The target was a DUF3892 domain-containing protein from Bacillota, and the sequence used may represent a single domain of it.

Target sequence: MEKEQFVAVRRNSDGDLIAFKSNTGKEYDYETAKELCEQGLISNAQTFKGKGGGTYIRGIVDGDKDNNLSNLPTF

The binder was an antibody Fv, with residues numbered sequentially along each chain.

Starting sequence: VH: EVQLVESGGGLVQPGGSLRLSCAASGFTFRKYGMNWVRQAPGKGLEWVSWILGRSPIMYYADSVKGRFTISRDNAKNSLSLQMNSLRDEDTAVYYCARQRVLNGSDALDVWGQGTTVTVSS VL: DIQMTQSPSSVSASVGDRVTITCRASQGINNELAWYQQKPGKAPKFLIYAASTLESGVPSRFSGSGSGTDFTLTISSLQPEDFATYYCLQFYSVLLTFGGGTKVEIK

The site comprised a helix and adjoining loop, spanning target T32 to L41, together with the target's N-terminal residues and a nearby strand. All structures and binding outcomes described here were computed, and none was measured. In the starting model, the heavy chain lay against the helix and the light chain met the N-terminus. Each design was compared with the template, the best sequence up to that point.

Introducing heavy V101Y left the predicted affinity about the same. In CDR-H3, valine had rested against target Q39, whereas tyrosine also reached E38 and G40. Heavy W50 and Y59 lost their respective contacts with target Q39 and L41, which may have offset the gain.

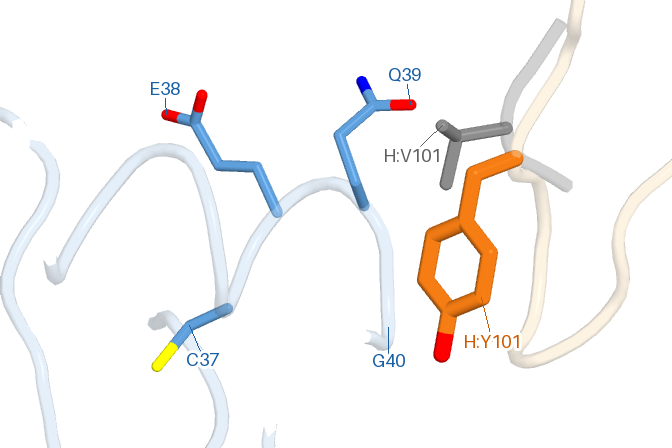
Heavy V101Y beside target C37 to G40, with the old side chain in gray, the new one in orange and target residues in blue. Only one of the repeated predictions is pictured each time, with dashes for its possible hydrogen bonds; the text follows the consensus of the predictions, so the two can differ.

For heavy G33Y, predicted binding was sharply down. The CDR-H1 glycine had only grazed target Q39, and the variant could not be placed reliably. A rigid aromatic ring was probably more than this space could accommodate.

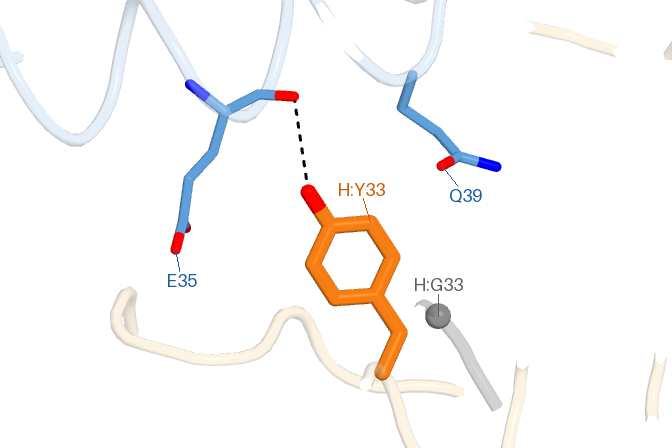
Heavy G33Y with target E35 and Q39.

In the heavy G53I+R54N+S55D variant, the modelled interaction was greatly weakened. All three original CDR-H2 residues had made backbone hydrogen bonds to target E35, and heavy R54 had formed a salt bridge with target E38. No dependable complex emerged. Removing a positive charge and adding a negative one beside these glutamates was plausibly harmful, although no mutation could be blamed individually.

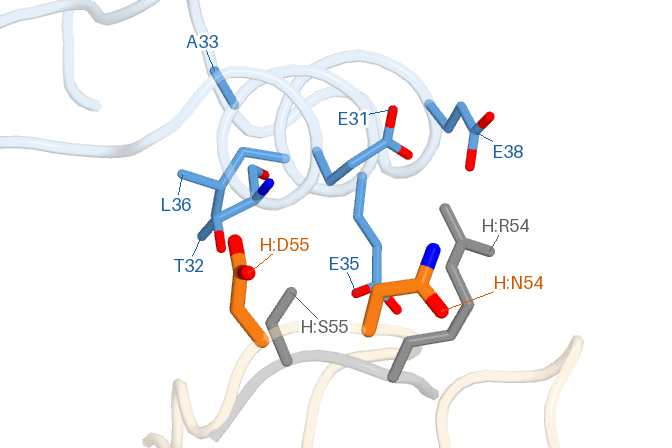
Heavy R54N and S55D, overlaid on the template's pose, near target T32, E35 and E38.

The computed effect of heavy Y59L on binding was strongly unfavorable. The CDR-H2 tyrosine had lain against target L41, and with leucine the binding geometry became uncertain. Hydrophobicity alone apparently could not replace the ring's shape and reach.

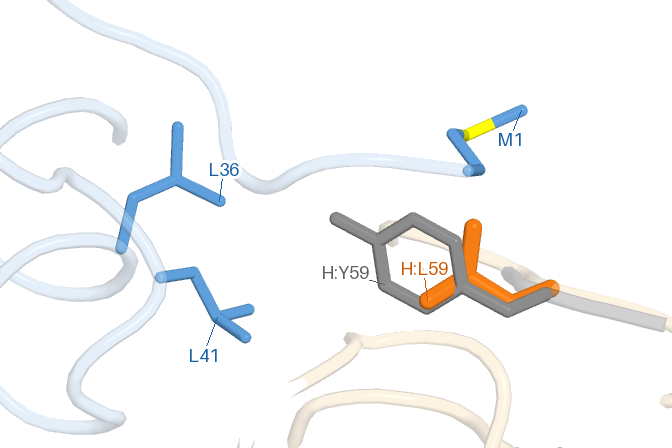
Heavy Y59L, overlaid on the template's pose, with target M1, L36 and L41.

With heavy D106Q, the binder's predicted hold was essentially unchanged. The CDR-H3 aspartate had scarcely met target Q39, whereas glutamine hydrogen-bonded to its backbone. Such a bond may gain little when it merely replaces one to water.

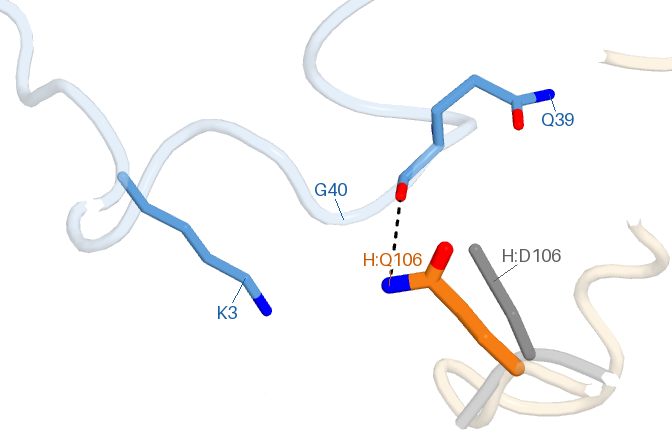
Heavy D106Q with target K3, Q39 and G40.

The predicted change in binding for heavy R54K was a decrease. Arginine had lain against target E35 and paired with E38, while the lysine variant had no reliable pose. Keeping the positive charge was seemingly insufficient in this background.

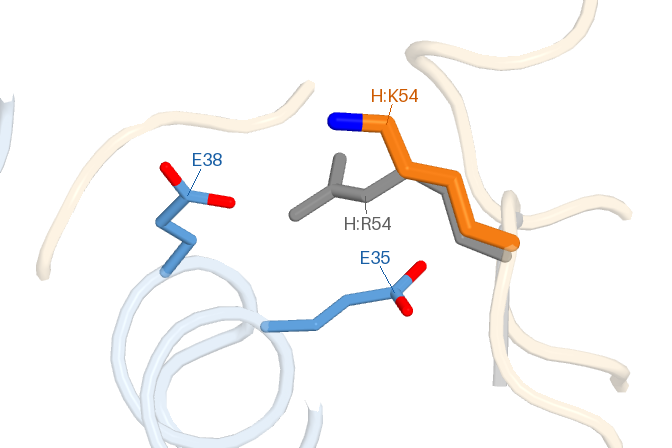
Heavy R54K with target E35 and E38.

Introducing heavy W50P greatly lowered the predicted affinity. Tryptophan, at the base of CDR-H2, had covered target Q39 and L41, and the variant gave no trustworthy arrangement. Proline removed a broad packing surface and may also have distorted the strand supporting the loop.

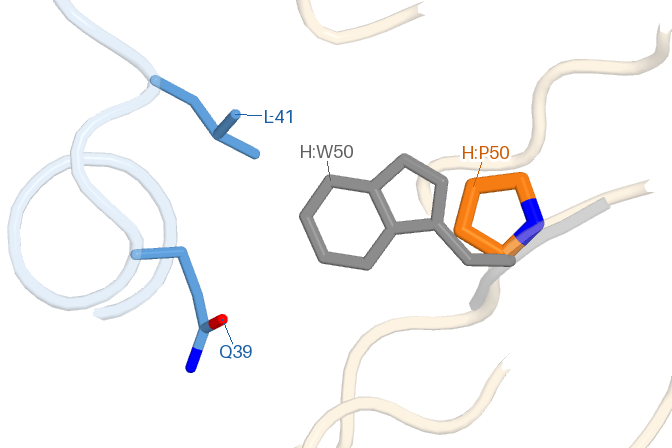
Heavy W50P, overlaid on the template's pose, with target Q39 and L41.

For heavy R54K + light N31D + light V94I, predicted binding was flat. Heavy K54 kept the contacts with target E35 but lacked the salt bridge to E38. In CDR-L3, light I94 added target K3 to valine's contacts with M1 and L41, while light position 31 made no steady contact in either form. Heavy L52 also gained target Q39. The light mutations appeared to compensate for the lysine, perhaps through added packing.

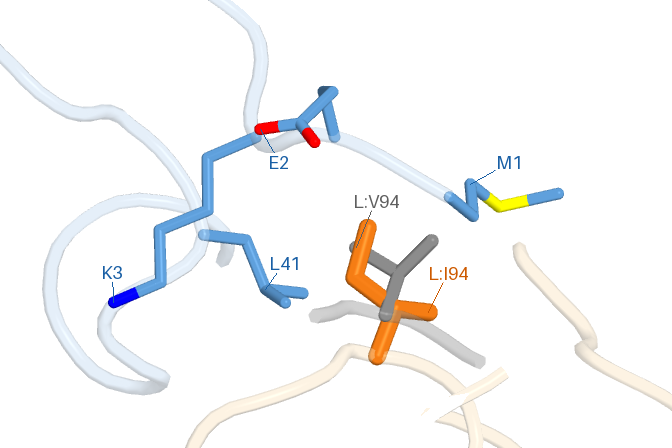
Light V94I with target M1, E2, K3 and L41.

In the heavy D106S variant, the modelled interaction was strengthened, and this design became the template. Aspartate had brushed target Q39 and serine made no persistent contact, although heavy L52 now reached Q39. Because glutamine had removed the same charge without benefit, serine's small size may have mattered, but the contacts did not settle the cause.

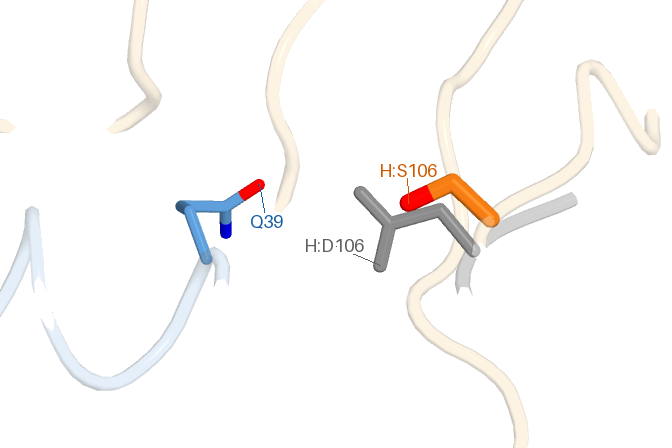
Heavy D106S with target Q39.

The computed effect of heavy R30D+Q99R+V101Y was favorable, and all three mutations were carried forward. Heavy position 30 in CDR-H1 had no steady contact before or after, heavy R99 in CDR-H3 came just within reach of target Q39 and L41, and heavy Y101 again spanned target E38 to G40. Heavy I57 gained target Y28, while heavy L52 and Y59 lost target Q39 and L41, respectively. Since V101Y alone had been neutral, the gain probably involved the other mutations or the combination.

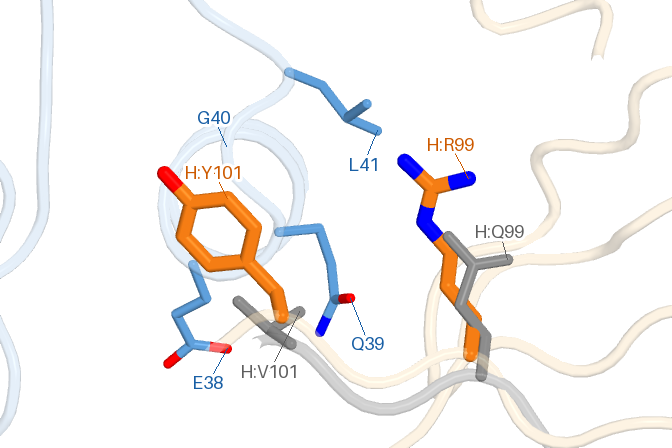
Heavy V101Y and Q99R with target E38 to L41.

With heavy Y101S, the predicted hold stayed much as it was. Serine gave up the ring's wider coverage but still touched target Q39 and hydrogen-bonded to it. Heavy R99 and light Q27 gained hydrogen bonds to the backbones of target Q39 and M1, respectively, suggesting that polar contacts could stand in for the lost packing.

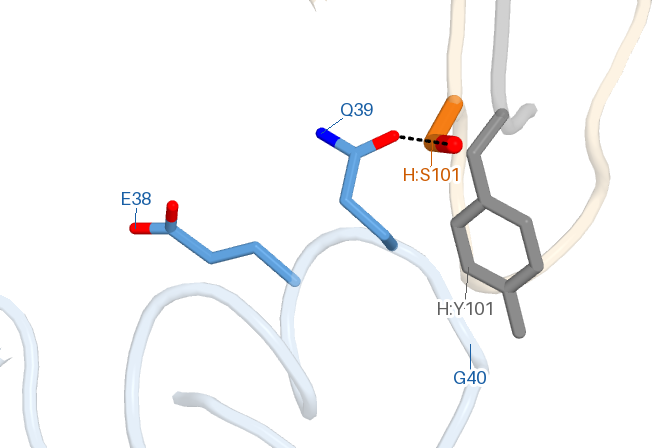
Heavy Y101S with target E38, Q39 and G40.

The predicted change in binding for heavy G53N was a large decrease. Asparagine lay against target E35 but lost glycine's backbone hydrogen bond to it, and a new salt bridge from heavy R54 to that glutamate did not compensate. Glycine probably allowed a turn that directed the backbone toward the carboxylate.

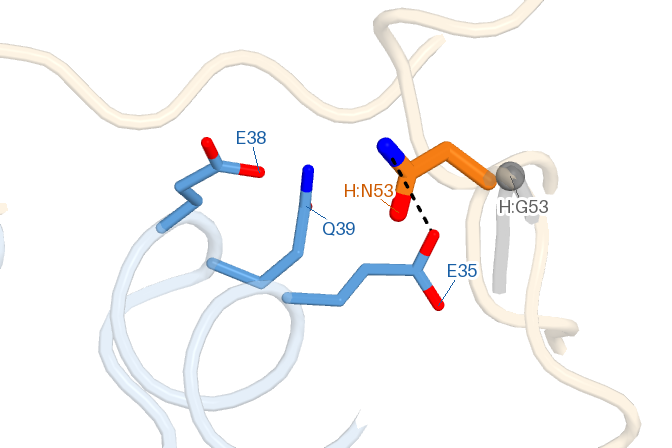
Heavy G53N with target E35, E38 and Q39.

Introducing heavy N103R preserved the predicted affinity. Neither side chain at this CDR-H3 position engaged the target consistently, so the added charge presumably had no partner.

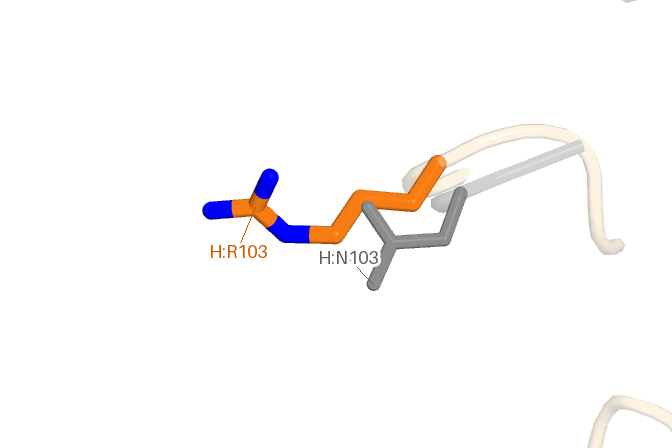
Heavy N103R, with no target residue near enough to be drawn.

For heavy L52K+S55Y+I57D, predicted binding fell steeply. Heavy L52 had rested on target E35 and L36, heavy I57 on target Y28 and L36, and heavy S55 had touched target T32 while hydrogen-bonding to E35. The variant could not be positioned with confidence. Charges around target L36 and a bulky ring in place of serine were both plausible causes.

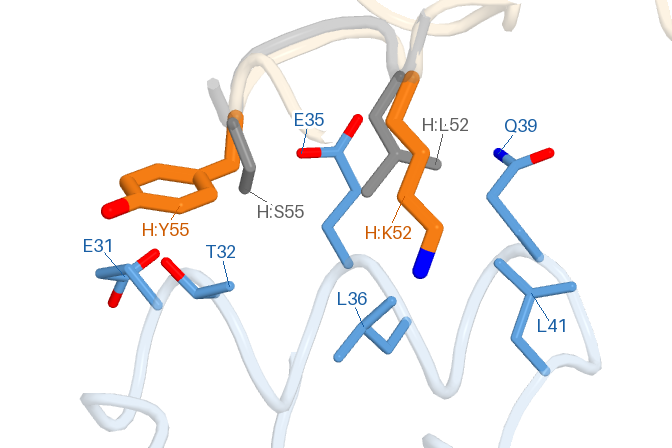
Heavy S55Y and L52K, overlaid on the template's pose, near target T32, E35, L36 and Q39.

In the light Y92W variant, the modelled interaction was preserved. This CDR-L3 tyrosine lay against target E2 in the template, whereas tryptophan only skimmed M1, E2 and K3. Close packing by this ring therefore seemed to contribute little.

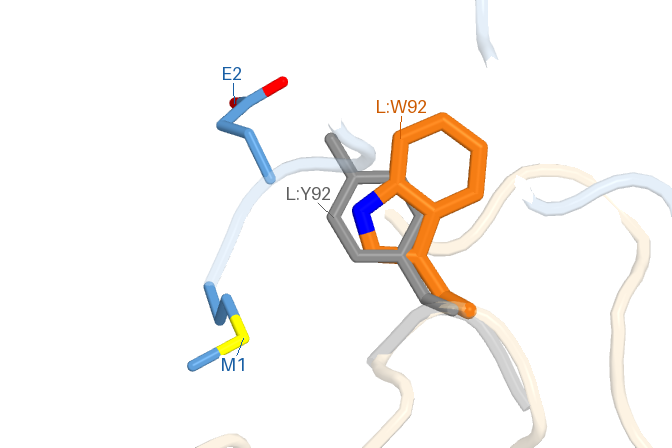
Light Y92W with target M1 and E2.

The computed effect of heavy G33L was favorable, and it joined the template. Leucine settled against target Q39, which glycine had hardly reached. Heavy L52 regained target Q39 and heavy Y59 met target M1, although heavy I57 lost target Y28 and L36, and heavy R99 approached the like charge of target K3. Leucine probably filled a space too confined for tyrosine.

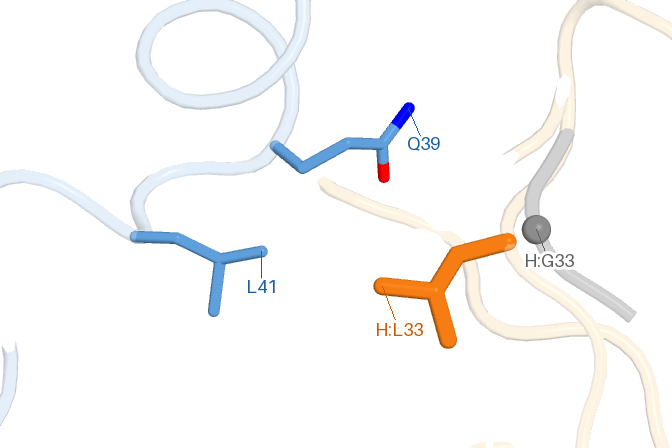
Heavy G33L with target Q39 and L41.

With light S93Y, the predicted hold was about the same. The CDR-L3 serine's hydrogen bond to the backbone of target M1 gave way to tyrosine packing against E2, and light L95 lost contact with target M1. The exchange appeared roughly even.

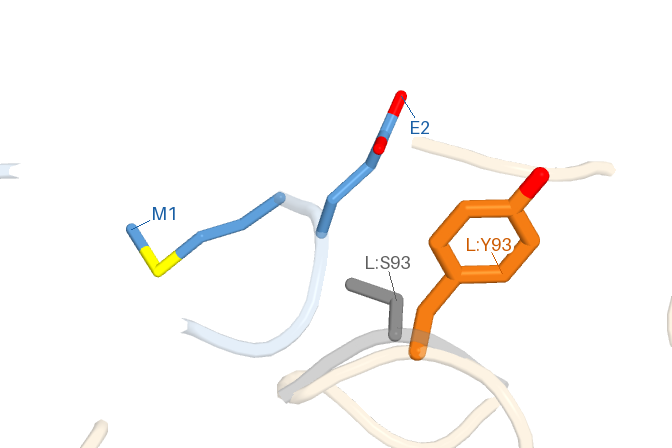
Light S93Y with target M1 and E2.

The best design overall carried heavy R30D+G33L+Q99R+V101Y+D106S and an unaltered light chain. It was predicted to bind far better than the starting design, and its interface was modelled with confidence.

Final sequence: VH: EVQLVESGGGLVQPGGSLRLSCAASGFTFDKYLMNWVRQAPGKGLEWVSWILGRSPIMYYADSVKGRFTISRDNAKNSLSLQMNSLRDEDTAVYYCARRRYLNGSSALDVWGQGTTVTVSS VL: DIQMTQSPSSVSASVGDRVTITCRASQGINNELAWYQQKPGKAPKFLIYAASTLESGVPSRFSGSGSGTDFTLTISSLQPEDFATYYCLQFYSVLLTFGGGTKVEIK

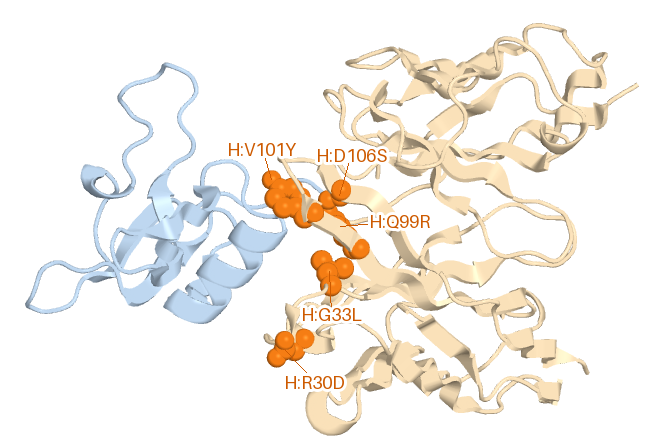
The whole final complex, with the target in pale blue, the binder in pale orange and side chains that differ from the start as orange spheres.

Taken together, the predictions favored a CDR-H2 loop that wrapped target E35 in hydrogen bonds, with glycine at heavy 53, arginine at heavy 54 to reach target E38, and a small hydroxyl side chain at heavy 55. They favored retaining aromatic heavy W50 and Y59 near target L41 and M1, and aliphatic heavy L52 and I57 along the helix, although heavy positions 52, 55 and 57 were varied only in combinations. Around target Q39, they preferred a medium-sized aliphatic residue at heavy 33 and a small neutral one at heavy 106. Heavy D30 and R99 were supported only as part of a group.

The light chain held the target's N-terminus through a salt bridge from light E32 to target K3, backbone hydrogen bonds, and hydrophobic packing of light V94 and L95 against target M1. Heavy positions 101 and 103 and light positions 92 and 93 tolerated the substitutions tried. The predictions disfavored tyrosine at heavy 33, proline at heavy 50, leucine at heavy 59, lysine alone at heavy 54, replacement of heavy G53, and combinations that put acidic or bulky residues where CDR-H2 met the helix.